User: My target is an IraD/Gp25-like domain-containing protein from Sphingomonadales, possibly just one domain of it.

Target sequence: MVGMDKKTGKAIGREQHIVQSIEDILTTPKGTRVMRRDYGASYLAEDGSFRIGTSGVAIASEATELLKEYEPRISIGDVSTRMNGDKLDAIAVSYTDVEGGGVKETQVVFA

Starting nanobody sequence: QVQLVESGGGLVQAGGTLKLSCAASGSISSLNSMAWYRQAPGKQRELVASIFRDGFTLYADSVKGRFTISKDNAENTLYLRMNSLKPEDTAVYYCKARRVVGGRAYDYWGQGTQVTVSS

A model of the two together, with the target as the first chain:
């Protein structure tokens, strides 16, 4: 299935669309989507800033919940966090496409 | 609505082993995830381990390699096996379940079971 790159507006392949979906899910603050109020991450404030005090395992657990709910085209292999002091630096996701293609990895970077 | 009842807590010497159980009032096979949290006196409740419908698990760094989360769908029971217990593992341990229906998450909590690890 061909999707659209949110940044450029150009058509993109299934793999690129999945990566954009993972990024959107993990960087969207919960409650900021009118028709999907439970969509998004509680480790982010409404302005997109990280809620200091959220542990790495709690972030990984919520990220896993969100991806399993909102990105059904993948099977999660691993979810880990990189913290810089008390701030979230990145979430790393290892996954496979349920239609095949081997293990893939992507990293969602935060400021 | 899911009711959760923890059991298996108690007093144990450092280095010991304990197995916690969490009996659910209904089928756990449809729950999106279950988890163990703990709360020590004067501290915030913290996530210890999570298990997801497909068997994927996550652990806090402080318990990796010592604790094992598991579930038995036929018995509707969540478990936490705790090996190599340390005094800092002393806490009330809580079972949590999550169900997502129509994109809305519902969380259910047990009342907790006390674990005390003596030096």
């Amino acid at each position: 299935m061909v999707g659209m790159d949110k940044k450029t507006g150009k058509a993109i392949g299934r793999e690129q669309h999945i990566v954009q979906s993972i990024e959107d899910i993990l960087t969207t603050p919960k409650g900021t989507r009118v028709m999907r109020r439970d969509y998004g991450a509680s480790y982010l404030a409404e302005d997109g800033s990280f809620r200091i005090g959220t542990s790495g395992v709690a972030i990984a657990s919520e990220a896993t919940e969100l991806l399993k709910e909102y990105e059904p085209r993948i099977s999660i292999g691993d979810v880990s966090t990189r913290m810089n002091g008390d701030k979230l630096d990145a979430i790393a996701v290892s996954y496979t496409d349920v239609e095949g293609g081997g293990v893939k990895e992507t990293q969602v970077v935060f400021a | 609505q899911v009711q959760l009842v923890e059991s298996g807590g108690g007093l144990v010497q450092a280095g010991g082993t304990l197995k916690l159980s969490c009996a659910a009032s209904g089928s756990i096979s449809s729950l999106n995830s279950m988890a163990w949290y703990r709360q020590a006196p004067g501290k915030q409740r913290e996530l210890v381990a999570s298990i997801f419908r497909d068997g994927f698990t996550l652990y806090a760094d402080s318990v990796k390699g010592r604790f094992t989360i598991s579930k038995d769908n036929a018995e509707n029971t969540l478990y936490l096996r705790m090996n190599s217990l340390k005094p800092e593992d002393t806490a009330v341990y809580y079972c949590k379940a999550r169900r997502v229906v129509g994109g809305r998450a519902y969380d259910y909590w047990g009342q907790g079971t006390q674990v005390t690890v003596s030096s």

How does the nanobody sit on it?

Expert: Mostly against a helical surface. The structures here, and every verdict on whether binding rises, falls or holds, are computed rather than measured. Numbering is sequential along each chain, without an antibody scheme.

In the nanobody's CDR2, F52 lies against target S61, T64, E65 and K68, F56 against target T64, I76 and D78, and L58 against target A60 and S61. From the same loop, S50 hydrogen-bonds to target S61 and D54 forms a salt bridge with target K68. Target E65 takes a hydrogen bond from S33 in CDR1 and a salt bridge from R98 in CDR3. Framework residue L47 rests on target V57.

User: Is L58R in the nanobody an upgrade over the starting design for binding?

Expert: No, it's predicted to be a large downgrade. The leucine covers target A60 and S61, two small helix residues, and the mutant has no reliable docked position. A long, charged arginine is probably a poor match for a patch that offers close packing but no opposite charge.

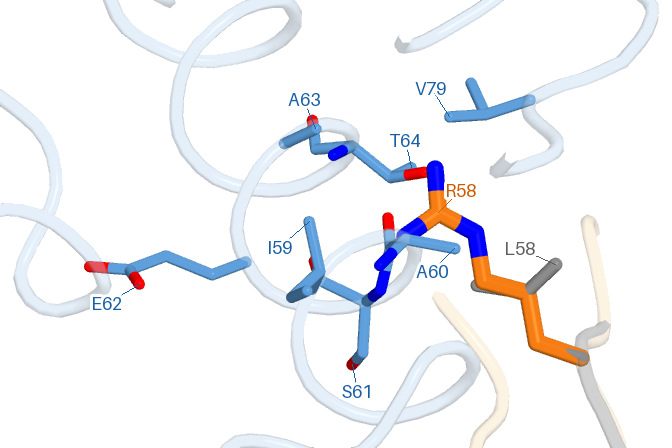
L58R is overlaid on the earlier pose near target A60, S61 and T64, with the old side chain gray, the new one orange and target residues blue. Throughout, dashed lines are the polar contacts of just the one model drawn; the text follows the consensus of the predictions, so the two can differ.

User: Give me a call on S50Y: keep, cut, or indifferent?

Expert: Cut; predicted binding worsens sharply. The nanobody's serine reaches target S61 with a short hydrogen bond, whereas the tyrosine mutant cannot be placed with confidence. Tyrosine also has a hydroxyl, but at the far end of a ring that likely needs more room than this spot offers.

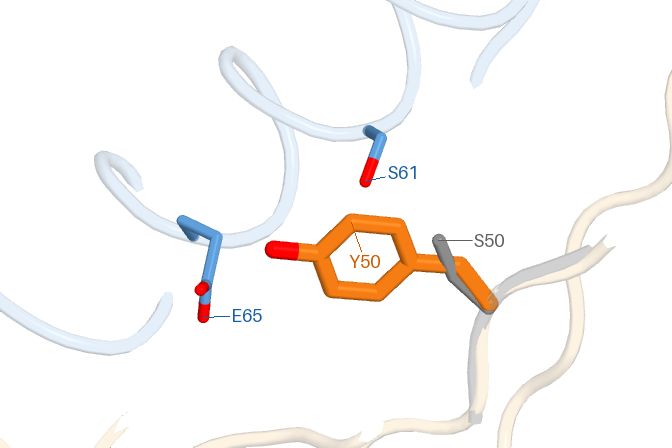
S50Y is overlaid on the earlier pose beside target S61 and E65.

User: Identify the impact of S33F on the binding strength of this binder.

Expert: Predicted binding strength decreases. The hydrogen bond to target E65 gives way to simple packing against it, and the nanobody's own A60 gains a contact with target V57. That packing apparently cannot make up for taking a donor away from the carboxylate.

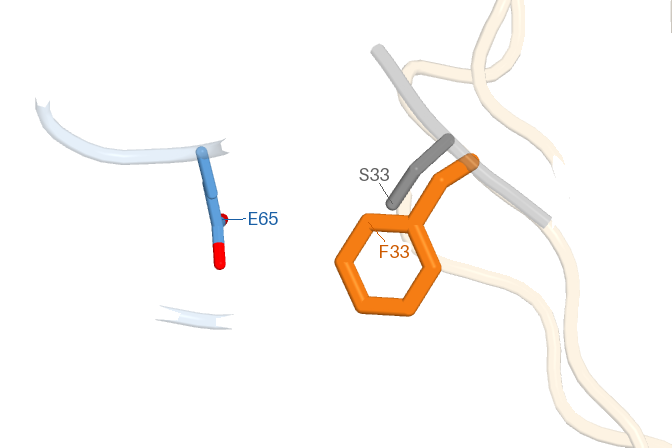
S33F is shown with target E65.

User: Does D54N improve on the best design so far?

Expert: No, it's a steep downgrade in the predictions. Asparagine is about the size of aspartate but neutral, so it cannot form the salt bridge with target K68, and no dependable binding mode emerges. That points to the charge as the useful feature.

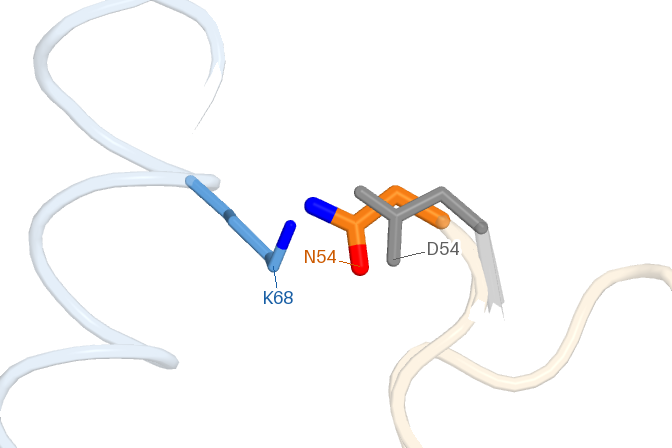
D54N is overlaid on the earlier pose next to target K68.

User: Keep, cut, or indifferent on F52P?

Expert: Cut; modelled binding is far weaker. The phenylalanine spans target S61, T64, E65 and K68, about two turns of helix, while the mutant's placement is uncertain. Proline has little of that reach and may also distort the CDR2 backbone.

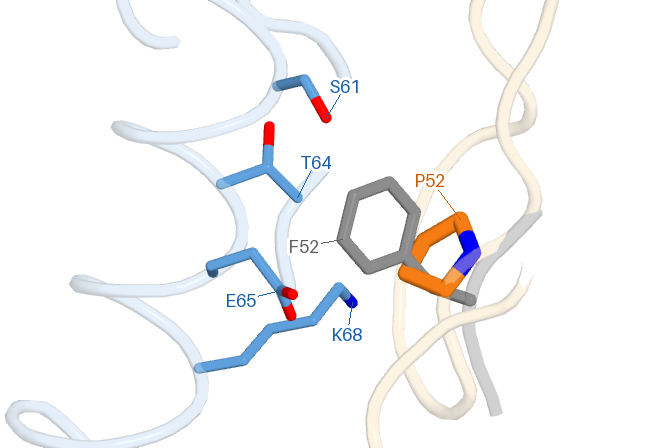
F52P is overlaid on the earlier pose against target S61, T64, E65 and K68.

User: What does F52V do to binding strength?

Expert: It is predicted to drop heavily, again without a trustworthy complex. Valine is hydrophobic and spares the backbone proline's constraints, but it is short and branched. It probably cannot cover the stretch from target S61 to K68 as a flat ring does.

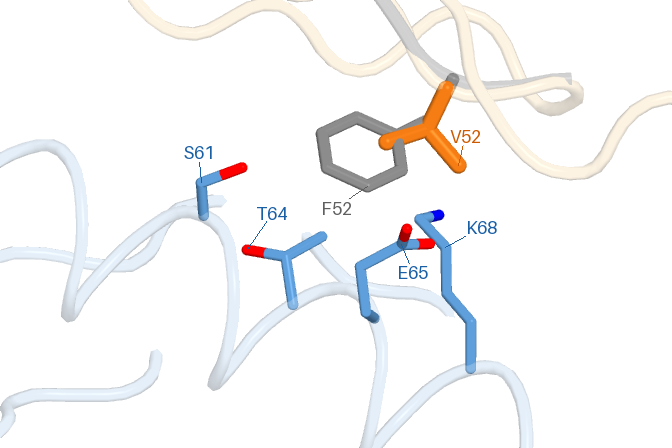
F52V is overlaid on the earlier pose facing target S61, T64, E65 and K68.

User: Would D54S be an upgrade?

Expert: No, computed binding is much worse. Serine gives up the salt bridge to target K68, and the mutant finds no convincing fit. Two neutral polar replacements now fare alike, suggesting that hydrogen-bonding ability cannot stand in for the negative charge.

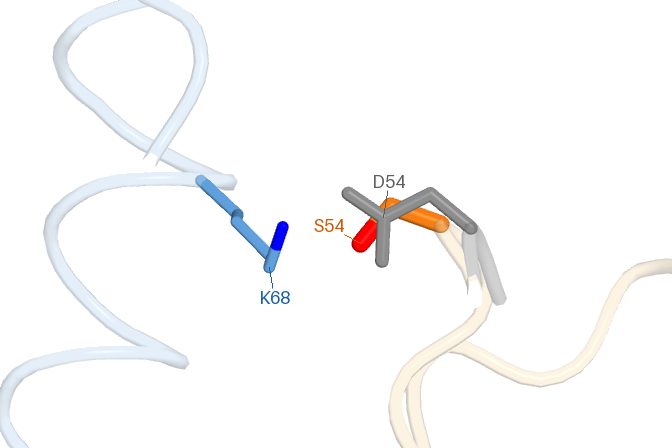
D54S is overlaid on the earlier pose with target K68.

User: What's your call on L58T?

Expert: Cut; binding is expected to worsen greatly. Where leucine packs against target A60 and S61, threonine is shorter and more polar, and it leaves the docking unresolved. Together with the arginine result, this suggests a need for a nonpolar side chain of about leucine's length.

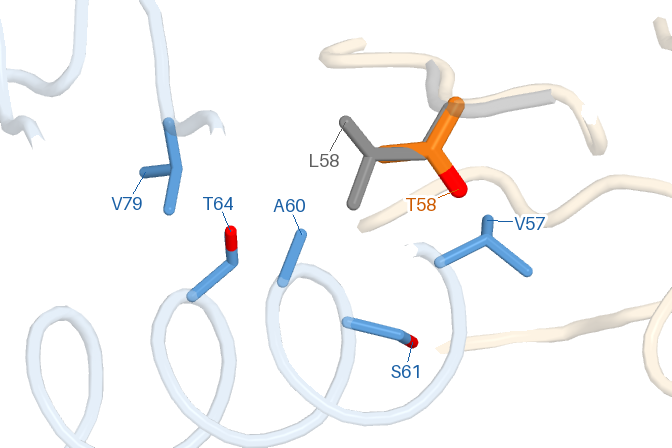
L58T is overlaid on the earlier pose near target V57, A60, S61, T64 and V79.

User: How does N32H affect binding strength?

Expert: Predicted strength falls a long way. This CDR1 asparagine only grazes target E65 and E69, and the histidine packs against E65. The contacts don't explain so large a loss.

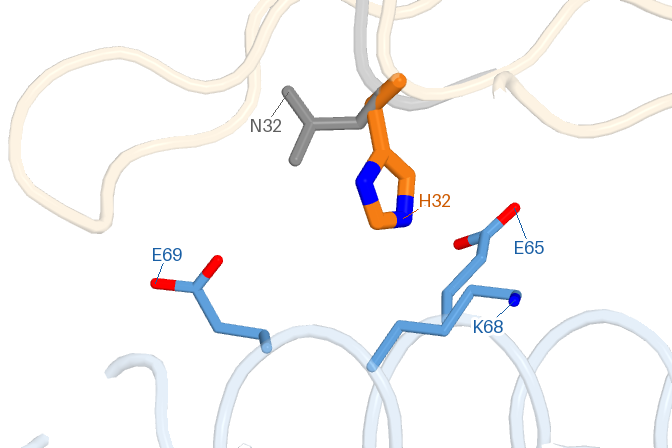
N32H is shown with target E65, K68 and E69.

User: Is F52Y a step up from the best design so far?

Expert: No, it's modelled as a big step down. The ring that lies across target S61, T64, E65 and K68 is retained, yet the mutant has no well-defined position on the target. The only addition is a hydroxyl, so the site may lack either room or a partner for it.

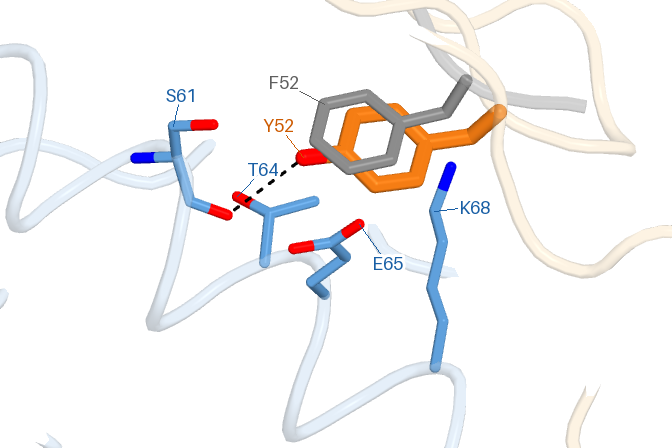
F52Y is shown with target S61, T64, E65 and K68.

User: Should I keep or cut S33A, or does it not matter?

Expert: Cut; predicted binding suffers badly. Alanine removes the hydroxyl that bonds to target E65, and the resulting complex is uncertain. Both a larger and a smaller nonpolar residue lose ground here, which implicates the hydrogen bond more than size.

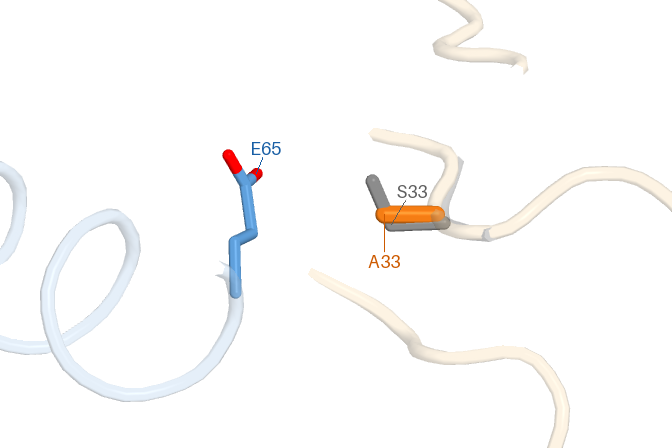
S33A is shown beside target E65.

User: Identify the impact of R104K on binding strength.

Expert: Predicted strength is essentially unaffected, so the arginine stays. Either side chain at this CDR3 position only brushes D38 in a target loop. The mutation preserves the positive charge at a marginal contact, which plausibly explains the flat result.

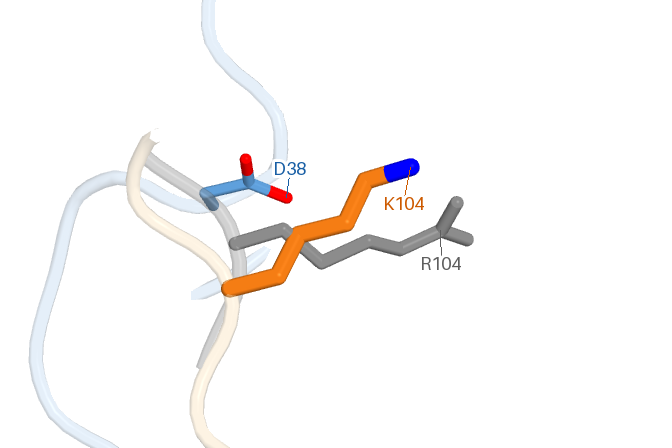
R104K is shown near target D38.

User: Is F56Y an upgrade over the best design so far?

Expert: Yes, it's a predicted upgrade, and it carries forward. The ring still packs on target T64 and D78, though no longer on I76, and tyrosine adds hydrogen bonds to target D78 and the backbone of V79. The same added hydroxyl that is costly at nanobody position 52 finds polar partners on a strand here, which likely accounts for the gain.

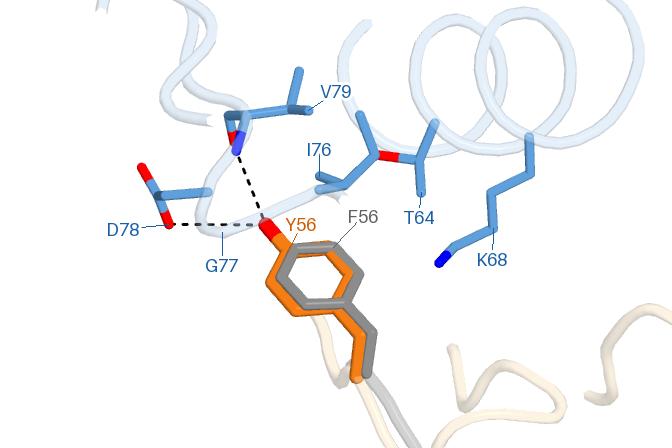
F56Y is shown among target T64, K68, I76, G77, D78 and V79.

User: Give me a call on adding A105H to that design.

Expert: Keep; modelled binding improves, and the best design so far becomes F56Y+A105H. The CDR3 alanine hardly reaches target D38, whereas histidine packs against both D38 and E69 and hydrogen-bonds to E69. A larger polar ring that can donate a hydrogen bond seems well suited to this acidic patch.

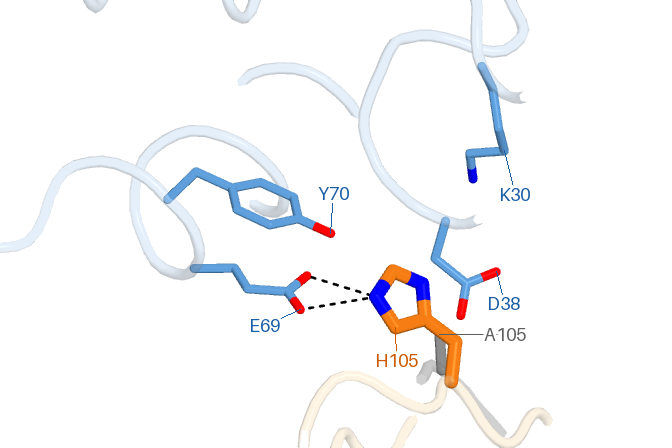
A105H is shown with target K30, D38, E69 and Y70.

User: What is the effect of F52L on binding strength?

Expert: Computed strength decreases sharply compared with F56Y+A105H. Phenylalanine's contacts with target S61, T64, E65 and K68 give way to a complex that cannot be modelled reliably. Leucine is bulky and hydrophobic but not flat, so together with proline, valine and tyrosine it suggests that the site wants an unsubstituted aromatic ring.

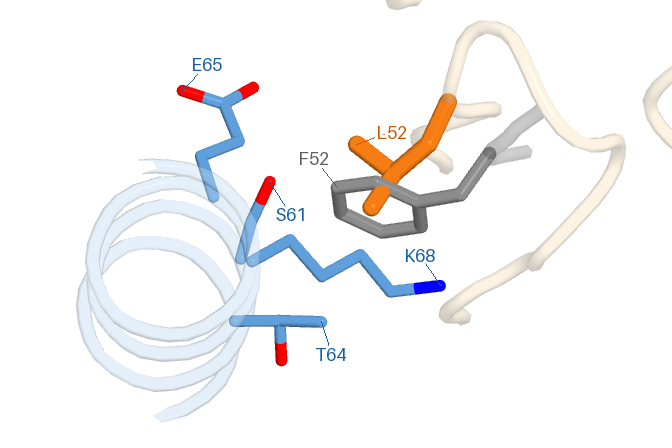
F52L is shown against target S61, T64, E65 and K68.

User: Does Y56T beat the best design so far?

Expert: No, it's a major predicted downgrade. The packing on target T64 and D78 disappears along with both hydrogen bonds to the strand. Threonine merely skims target K68, and a new contact between nanobody A60 and target V57 does not compensate. The hydroxyl presumably helps only when a ring carries it far enough and provides packing along the way.

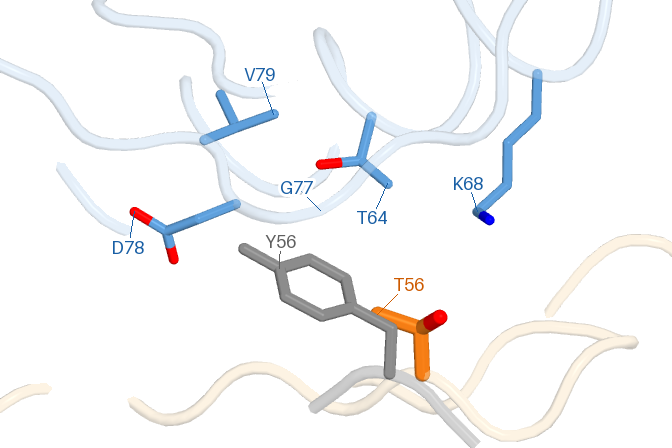
Y56T is shown with target T64, K68, G77, D78 and V79.

User: Keep, cut, or indifferent on G103Y?

Expert: Cut; binding is predicted to worsen. The CDR3 glycine makes only glancing contact with target D38 and E69, while tyrosine packs against target R36, Y39 and Y70. Elsewhere, nanobody N32 gains a hydrogen bond to target E69, the backbone of nanobody G102 gains one to target Y70, and nanobody Y56 meets target K68.

However, nanobody H105 loses both its hydrogen bond and its packing with target E69. Replacing the flexible glycine may reshape the loop, trading that interaction for new ones that are worth less.

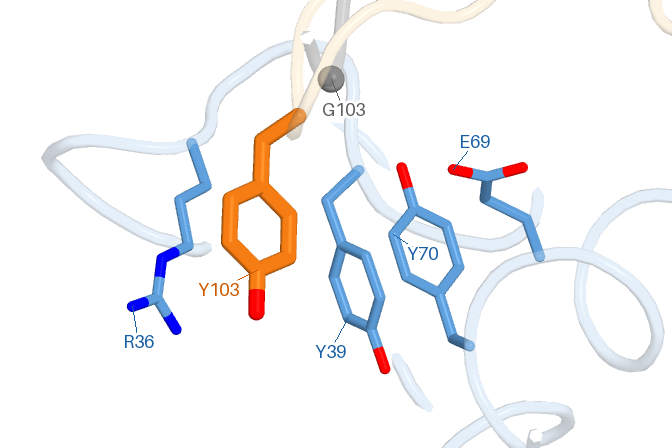
G103Y is shown with target R36, Y39, E69 and Y70.

User: Which design comes out best overall?

Expert: F56Y+A105H, which is predicted to bind far better than the start and has a confidently modelled interface.

Final nanobody sequence: QVQLVESGGGLVQAGGTLKLSCAASGSISSLNSMAWYRQAPGKQRELVASIFRDGYTLYADSVKGRFTISKDNAENTLYLRMNSLKPEDTAVYYCKARRVVGGRHYDYWGQGTQVTVSS

Besides the contacts made by the two mutations, nanobody V100 rests on target E69 and nanobody L47 covers target V57 and A58. Nanobody R98 now packs against target E65 instead of forming a salt bridge.

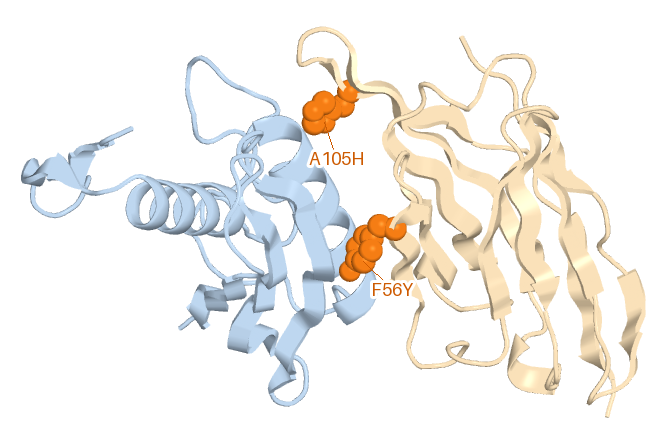
The final complex is shown with the target pale blue, the nanobody pale orange and the side chains that differ from the start as orange spheres.

User: So what does this target want from a binder?

Expert: The predictions favor a closely fitted CDR2 on the helical surface. That means phenylalanine at nanobody position 52 across target S61 to K68, leucine at 58 over target A60 and S61, and a negative charge at 54 for target K68. They also favor small hydroxyl side chains at nanobody positions 33 and 50, bonding to target E65 and S61 respectively.

Around that core, the predicted gains come from rings that both pack and hydrogen-bond: tyrosine at nanobody position 56 for target D78 and the V79 backbone, and histidine at 105 for target D38 and E69. Nanobody position 104 accepts either arginine or lysine.

On the nanobody, the predictions argue against shrinking or hydroxylating F52, neutralizing D54, making L58 polar or charged, removing the hydroxyl of S33 or the ring of Y56, and putting bulky rings at 32, 50 or 103. Added contacts can still be a net loss, especially when they displace an existing hydrogen bond to one of the target's glutamates.